The site on this nucleotidyltransferase domain-containing protein from Euryarchaeota poses a problem of mixed chemistry. Aromatic and aliphatic side chains on its helices lie among aspartates, beside a serine- and proline-containing loop and a lysine on a strand. A binder has to cover the nonpolar surface while leaving the polar groups with partners or with access to water. The design here is a 63-residue minibinder of two helices joined by a loop. All structures and outcomes below are computed, and none has been measured in an experiment.

Target sequence: MRAKVLEKEEVLQKIGEVLSGFEEIDIGYVFGSFLKGEFEDIDVALLVSKSPSPYESMKFAMKVGREVERTLKYSFEIDVKILNSSPTYFQYEVIKNGKVVFCKDETKRIRYEAKVLSNYLDYKDTLDWIDKKLLARV

Starting binder: SAAERREEIKGALAAVERWIAVRERDLRLIGPDYPNAKKMRRDVEKKLARLERQRTALRKLLQ

Co-folded model of the target and the binder:
């Protein structure tokens, strides 16, 4: 079955509906090449309410991925990543370029995204001040 | 005043040390499965190098 049989928005909606069935998921994003093209694997990123161990993250990601694949009748390969245990640069890429497909609590999402931005972006004025202090000593 | 400048340097050092810790954690977490992992590691390494130079200089100012 080709990706064009299901409209992109219908695929995103179905993914959101699957994610809503998991109590552990606070936010779900779709990101990567699917948003850019006609036929791709689908990348899904999840913020979960309780930060899992690396092993628990892998198991949960596989469980969610299988359910999304089943619901989409195995038309796409689904790659799931857990944001809680991911590098800050990856989390930033997802919130900047991804599309929200499920969100349990909008206030929680705003706070999460603000924290990722803060961790990703060093404060420019502070870094410049430090450089000026170093130059003043030289 | 010299006391105010010293307190500003201490604050900057604390901030730099926090940002270094974030970058070090990111390097430990970046595996081959992440999109653009090589570029991601390189970008983190560049930020870390700048922060480490700043930490060294700030520590010297407080000696």
């Amino acid at each position: 079955m080709r990706a064009k049989v299901l409209e992109k928005e219908e695929v995103l909606q179905k993914i959101g509906e699957v994610l809503s069935g998991f109590e552990e998921i606070d936010i779900g994003y779709v990101f990567g090449s699917f948003l850019k093209g006609e036929f791709e694997d689908i990348d899904v990123a999840l913020l979960v309410s309780k930060s899992p161990s690396p092993y628990e993250s892998m198991k949960f990601a596989m469980k969610v991925g299988r359910e999304v694949e089943r619901t989409l009748k195995y038309s796409f390969e689904i790659d799931v990543k857990i944001l809680n245990s991911s590098p800050t640069y990856f989390q930033y890429e997802v919130i900047k370029n991804g599309k929200v497909v499920f969100c349990k609590d909008e206030t929680k999402r705003i706070r999460y995204e603000a924290k990722v931005l803060s961790n990703y972006l060093d404060y420019k004025d502070t870094l410049d001040w430090i450089d000026k202090k170093l130059l003043a000593r030289v | 005043s010299a006391a105010e400048r010293r307190e500003e340097i201490k604050g900057a050092l604390a901030a730099v040390e926090r940002w270094i810790a974030v970058r070090e954690r990111d390097l430990r977490l970046i595996g081959p499965d992440y999109p653009n992992a090589k570029k991601m590691r390189r970008d983190v390494e560049k930020k870390l190098a700048r922060l480490e130079r700043q930490r060294t200089a700030l520590r010297k100012l407080l000696q």

At the start, binder Asp26, Leu29, Ile30, Tyr34 and Met40 gather around target Pro87 and its neighbours. Binder Trp19, Arg50, Leu51 and Gln54 meet the helical stretch of the target from Tyr123 to Asp131. Each mutant is made from, and compared with, the working design, meaning the best one so far.

The first mutant, I9E/L61K, comes out far behind in the prediction. Neither Ile9 in the binder's first helix nor Leu61 in its second has a steady contact with the target, yet the mutant can no longer be placed on the site with confidence. Both replacements put a charge where a hydrocarbon was, which might disturb the way the binder's helices fit together. The contacts do not explain the loss, and the two effects cannot be separated.

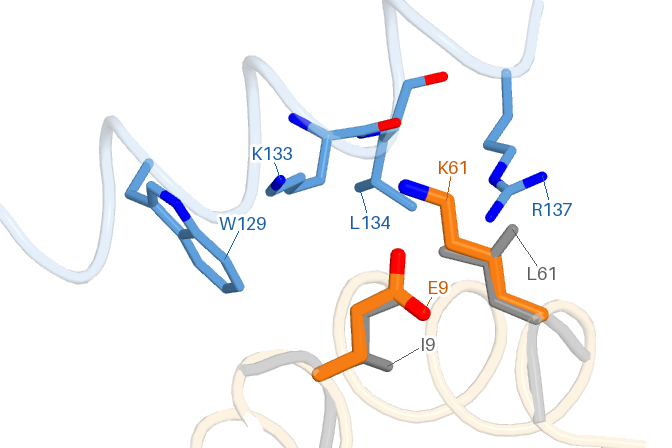
I9E/L61K laid onto the earlier pose near target Trp129, Lys133, Leu134 and Arg137, with old side chains in gray, new ones in orange and target residues in blue. Dashes in these pictures mark polar contacts in a single prediction; the text goes by what most predictions agree on, which may be fewer bonds.

Y34M, in the binder's loop, is predicted to be severely damaging. Tyr34 lies against target Lys81, Ser86, Pro87 and Phe90 and hydrogen bonds to Ser86, whereas the methionine mutant has no reliable modelled placement. A flat, rigid ring suits proline and phenylalanine neighbours, and a slender, flexible chain probably cannot supply the same surface. Tyr34 stays.

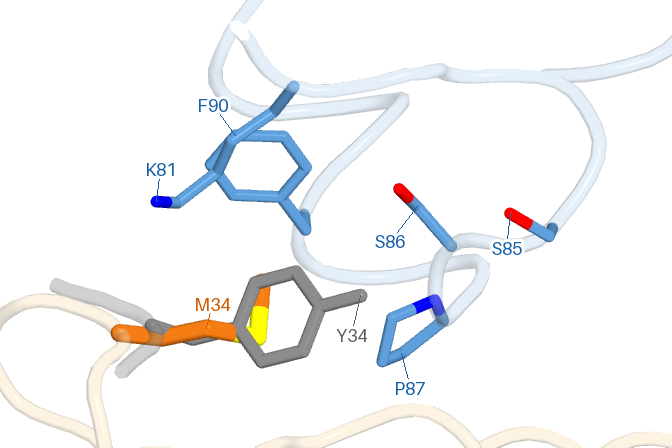
Y34M superimposed on the earlier pose, with target Lys81, Ser86, Pro87 and Phe90.

R23M ranks higher and becomes the working design. Arg23, in the binder's first helix, hydrogen bonds to the backbone of target Asn119 and Tyr120; methionine gives up those bonds and rests against target Tyr123. The likely lesson is that this aromatic neighbourhood prefers nonpolar contact to a charged group that is costly to strip of water. Elsewhere, binder Arg25 and Asp26 gain hydrogen bonds to the target backbone at Ser86 and Tyr89, respectively, and the backbone of binder Asp33 gains one to target Lys81. These may also contribute, although Asp26 loses its bond to the side chain of target Thr88 and binder Lys47 leaves Tyr89.

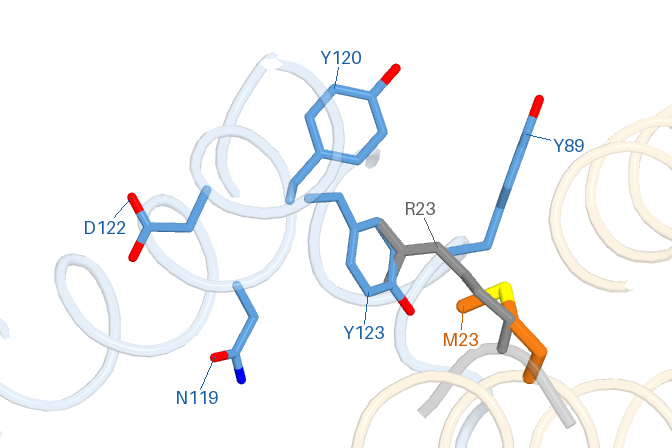
R23M beside target Tyr89, Asn119, Tyr120 and Tyr123.

The calculation strongly disfavors D26Q. Binder Asp26 sits against target Pro87 and Thr88 and hydrogen bonds to the backbone of Thr88 and Tyr89. With glutamine, the binder's position on the target becomes uncertain. Backbone NH groups at the start of a helix are good partners for a short, negatively charged side chain, so the longer, neutral amide plausibly fails in both geometry and charge.

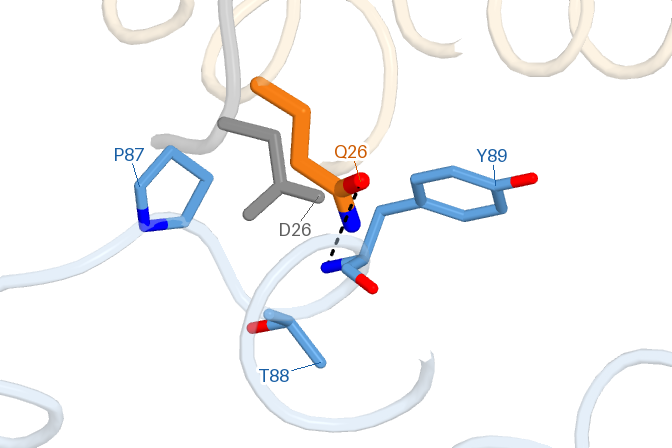
D26Q with target Pro87, Thr88 and Tyr89.

R5S is predicted to be tolerated, with no clear change in rank. Arg5, near the binder's N terminus, touches target Leu134 and hydrogen bonds to its backbone, while serine makes no lasting contact. The bonds from binder Arg25 and Tyr34 to target Ser86 also disappear, and binder Pro35 picks up target Phe31. The lost interactions seem dispensable or easily offset, but the working design keeps Arg5.

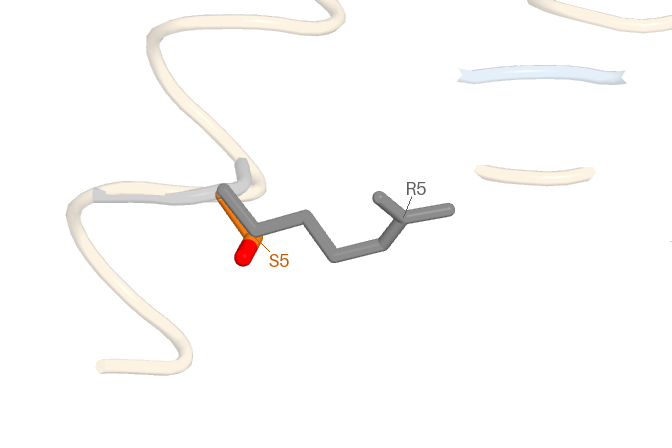
R5S with the old binder laid onto the new pose and no target residue near enough to draw.

D43N, in the second helix, brings a predicted loss. Aspartate and asparagine both touch target Tyr89 and hydrogen bond to it, so the contacts alone give no reason. Since the side chains are nearly the same size, charge is the natural suspect: a carboxylate generally accepts a stronger hydrogen bond from a tyrosine hydroxyl than an amide does.

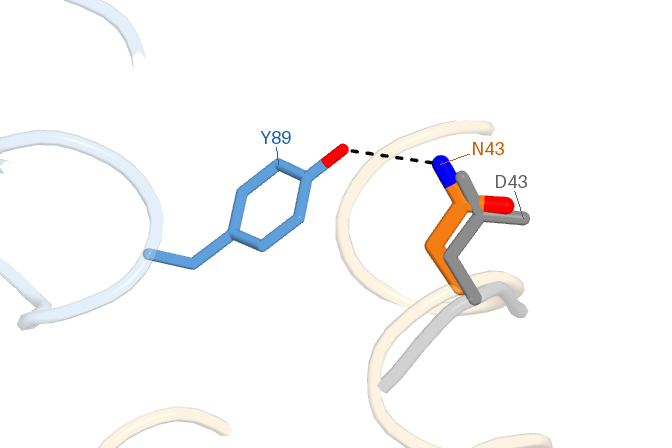
D43N next to target Tyr89.

The loop mutant D33P/Y34W ranks lower. Binder Asp33 lies against target Lys81 and hydrogen bonds to it through its own backbone, whereas proline only grazes the lysine. Trp34 keeps the tyrosine's contacts with target Lys81, Ser86, Pro87 and Phe90 but lacks the hydrogen bond to Ser86. That bond also vanishes in R5S at no evident cost, which points toward the weakened Lys81 contact, proline's backbone constraint or the bulk of the indole. This pair cannot distinguish among them.

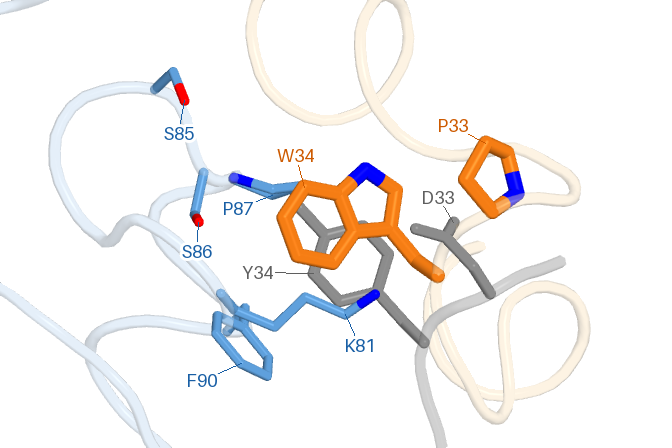
D33P/Y34W among target Lys81, Ser86, Pro87 and Phe90.

K47R/Q54Y gives a large predicted gain, and both second-helix replacements enter the working design. Where Lys47 touches target Tyr123, Arg47 reaches Tyr89 as well, and its flat guanidinium group is well suited to aromatic rings. Tyr54 keeps the glutamine's contacts with target Leu127 and Ile130 and its hydrogen bond to Asp131. It also lies against Asp131, while giving up target Leu135 and a bond to the Leu127 backbone. A phenol may suit this patch because it can cover aliphatic side chains and still donate to a carboxylate.

Further along the interface, binder Glu8 and Ala12 gain contact with target Trp129, while binder Arg50 loses its salt bridge to target Asp128. Neither replacement is tested alone, so the credit belongs to the pair.

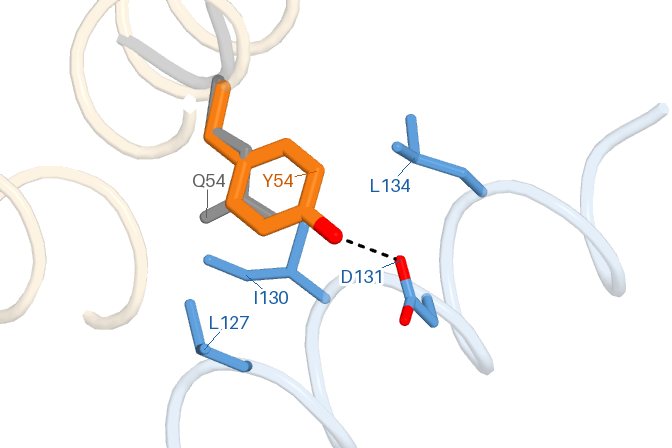
Q54Y with target Leu127, Ile130, Asp131 and Leu134, the old binder laid onto the new pose.

R25N/D43S falls behind this new working design in the prediction. Binder Arg25 only brushes target Ser85, Ser86 and Thr88, and asparagine has no steady partner there. Ser43 still touches and hydrogen bonds to target Tyr89. As with D43N, a neutral residue preserves that bond in a mutant that ranks lower, which fits a role for the negative charge, although R25N may share the blame.

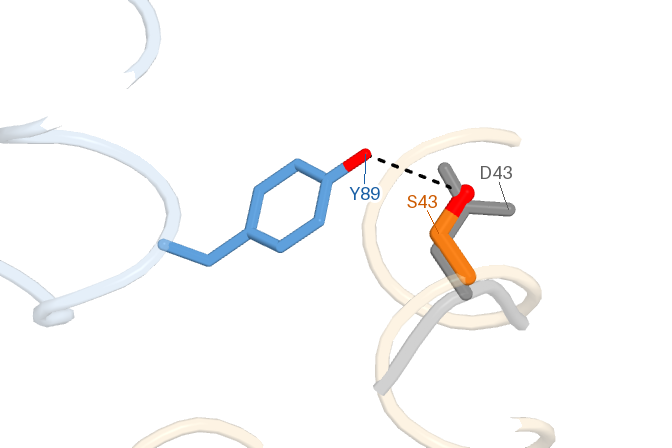
D43S beside target Tyr89.

P35I/L61N ranks about level and is not carried forward. Isoleucine at loop position 35 meets target Phe31 just as proline does. Near the binder's C terminus, a glancing contact between Leu61 and target Leu134 gives way to an equally faint one between Asn61 and target Leu135. Little changes at the interface, and position 61 evidently need not be hydrophobic in this setting.

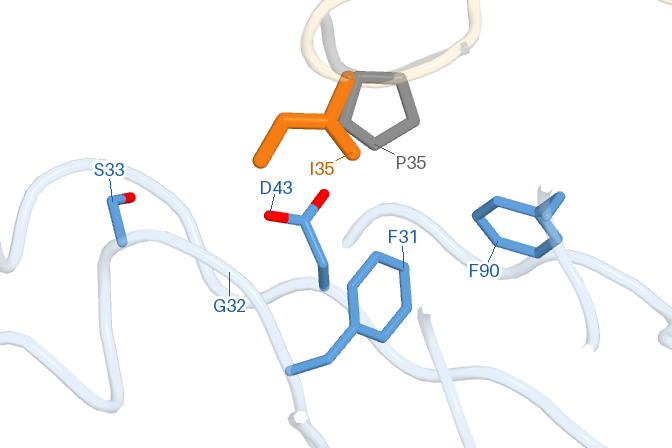
P35I near target Phe31, Asp43 and Phe90.

With M40N, the predicted loss is large. Met40, in the binder's second helix, contacts both Tyr89 and Phe90 of the target; asparagine reaches only Tyr89. Binder Glu8 and Ala12 also come away from target Trp129, and new hydrogen bonds from binder Arg25 and Asp26 do not make up the difference. A short, polar amide appears to be a poor substitute for a long, nonpolar chain against these rings.

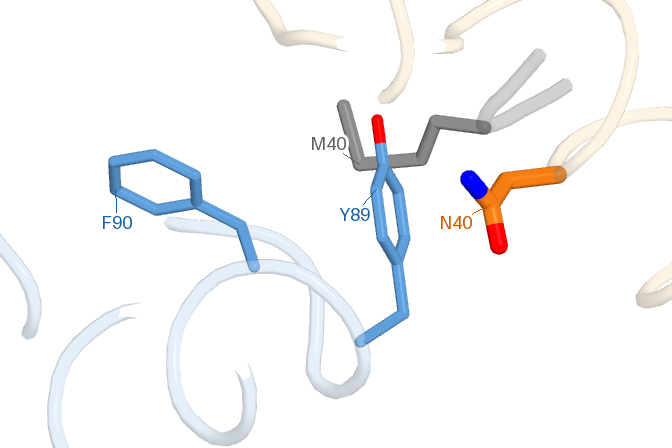
M40N with target Tyr89 and Phe90.

D33E is disfavored by the calculation. In the current working design, binder Asp33 forms a salt bridge with target Lys81 in addition to its backbone hydrogen bond. Glutamate keeps the backbone bond and stays in contact, but the salt bridge is gone. The charge is unchanged, so the extra methylene probably carries the carboxylate out of position.

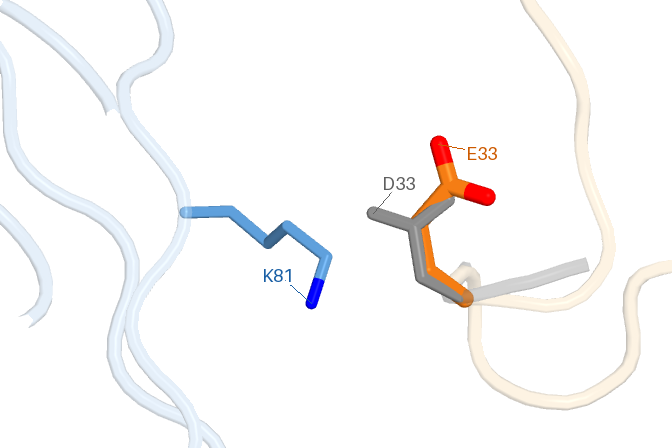
D33E next to target Lys81.

E8K/L29R, both in the first helix, comes out behind in the prediction. Lys8 touches target Trp129 as the glutamate does. Arg29 retains the leucine's contact with target Pro87 and adds a hydrogen bond to the backbone of target Ser85, and binder Trp19 gains one to target Asp122. The contacts therefore do not account for the result. Both replacements make the binder more positive, and an electrostatic or desolvation cost is possible, but it cannot be assigned to either.

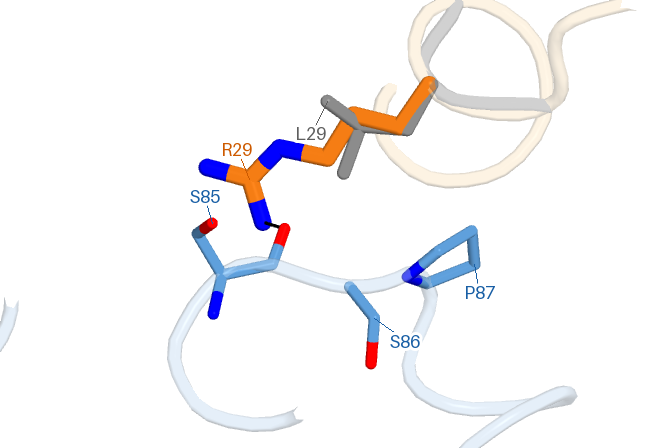
L29R alongside target Ser85, Ser86 and Pro87.

E8I/K39G ranks far lower. Ile8 keeps the contact with target Trp129 and adds Leu134, while Gly39 loses only the lysine's marginal contact with target Tyr89. Other parts of the interface shift: binder Ala12, Trp19 and Met23 lose target Trp129, Asn119 and Tyr123, respectively, as binder Arg47 and Leu51 gain target Tyr120 and Leu127. Glycine may loosen the second helix, or isoleucine may alter how the first one sits. Both mutants that replace Glu8 fare worse, but each carries another change, so a need for glutamate is unproven.

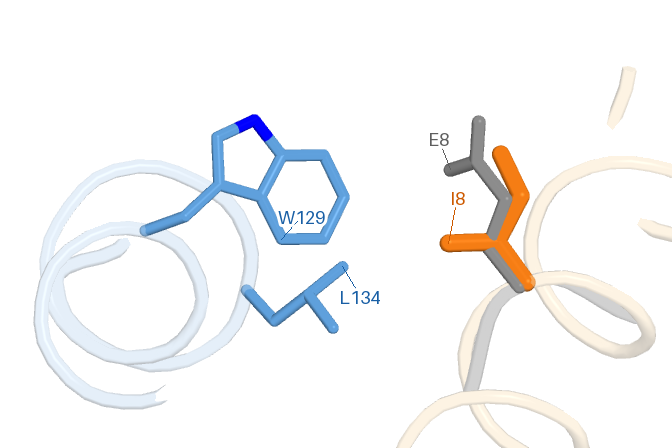
E8I with target Trp129 and Leu134, the old binder superimposed on the new pose.

M23W is predicted to be advantageous and joins the working design. Methionine touches target Tyr123, and tryptophan extends that contact to Thr88 and Tyr89, spanning both helical parts of the site. Binder Trp19 also gains a hydrogen bond to target Asp122, while binder Leu58 loses contact with target Ile130. The progression from arginine to methionine to tryptophan suggests that position 23 rewards a broad, largely nonpolar surface against the target's tyrosines.

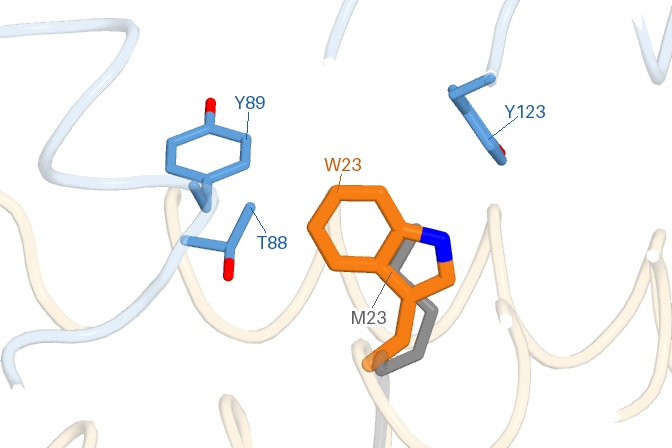
M23W among target Thr88, Tyr89 and Tyr123.

M40A is heavily disfavored in the calculation. Like asparagine before it, alanine keeps contact with target Tyr89 and loses Phe90. Alanine adds no polar group, so polarity alone cannot explain both results. The simpler inference is that position 40 needs enough length to reach Phe90 and fill the space beside the rings.

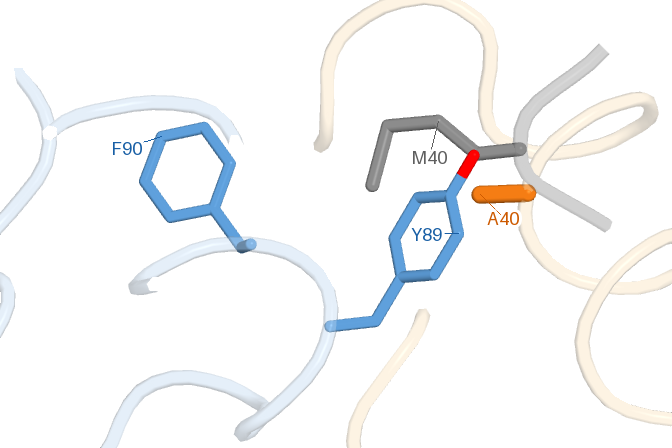
M40A beside target Tyr89 and Phe90.

V44I leaves the prediction essentially unchanged, and valine is retained. Either side chain rests against target Tyr89 from the binder's second helix, so there seems to be room for the added carbon but no reward for it. Binder Asp33 fits less closely against target Lys81, and binder Met40 loses its contact with target Phe90. That this is tolerated qualifies the reading of position 40: methionine's nonpolar bulk may matter more than the Phe90 contact itself.

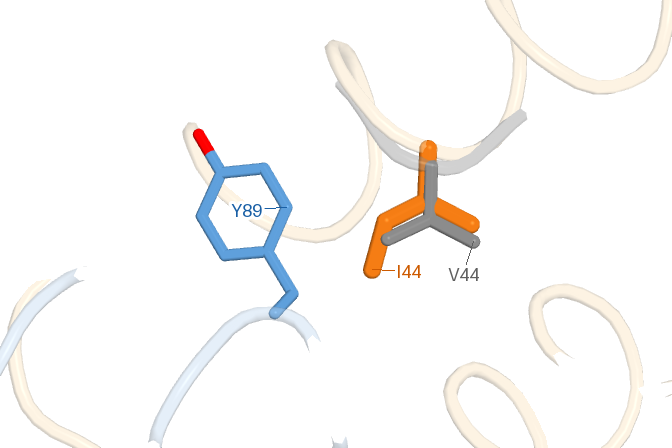
V44I next to target Tyr89.

The best design overall is the working design reached with M23W. It differs from the start by R23W/K47R/Q54Y, ranks far higher than the start, and has a confidently predicted interface.

Final binder: SAAERREEIKGALAAVERWIAVWERDLRLIGPDYPNAKKMRRDVEKRLARLERYRTALRKLLQ

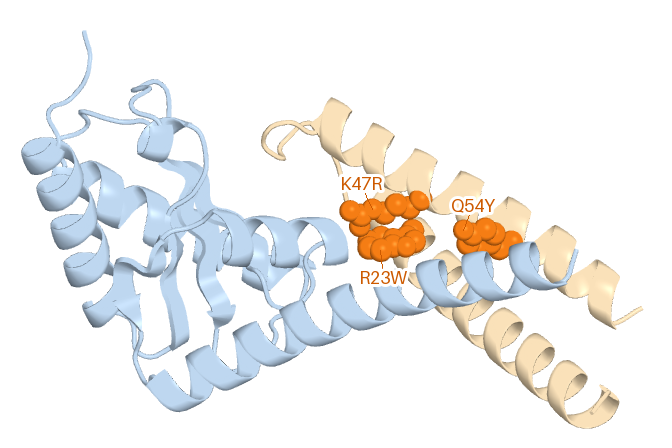
The whole final complex, with the target in pale blue, the binder in pale orange and the side chains of R23W/K47R/Q54Y as orange spheres.

Against this target, the predictions favor broad side chains over the site's aromatic and aliphatic surface. Tryptophan is the best residue tried at binder position 23, where it spans target Thr88, Tyr89 and Tyr123. Binder Arg47 and Tyr54 are favored as a pair, the first against the same tyrosines and the second over target Leu127 and Ile130 with a hydrogen bond to Asp131. Around target Phe90, the calculation prefers tyrosine at binder position 34 and the long, nonpolar methionine at 40.

The favored polar anchors are binder aspartates: Asp26 for the target backbone at Thr88 and Tyr89, Asp33 for target Lys81, and Asp43 for target Tyr89. Even conservative changes in their length or charge bring predicted losses. Binder positions 5, 35 and 44 accept the replacements tried, and 61 accepts asparagine. The predictions argue against shortening Met40, removing the ring at 34, charging positions 9 and 61 together, and assuming that an added hydrogen bond will by itself improve a design.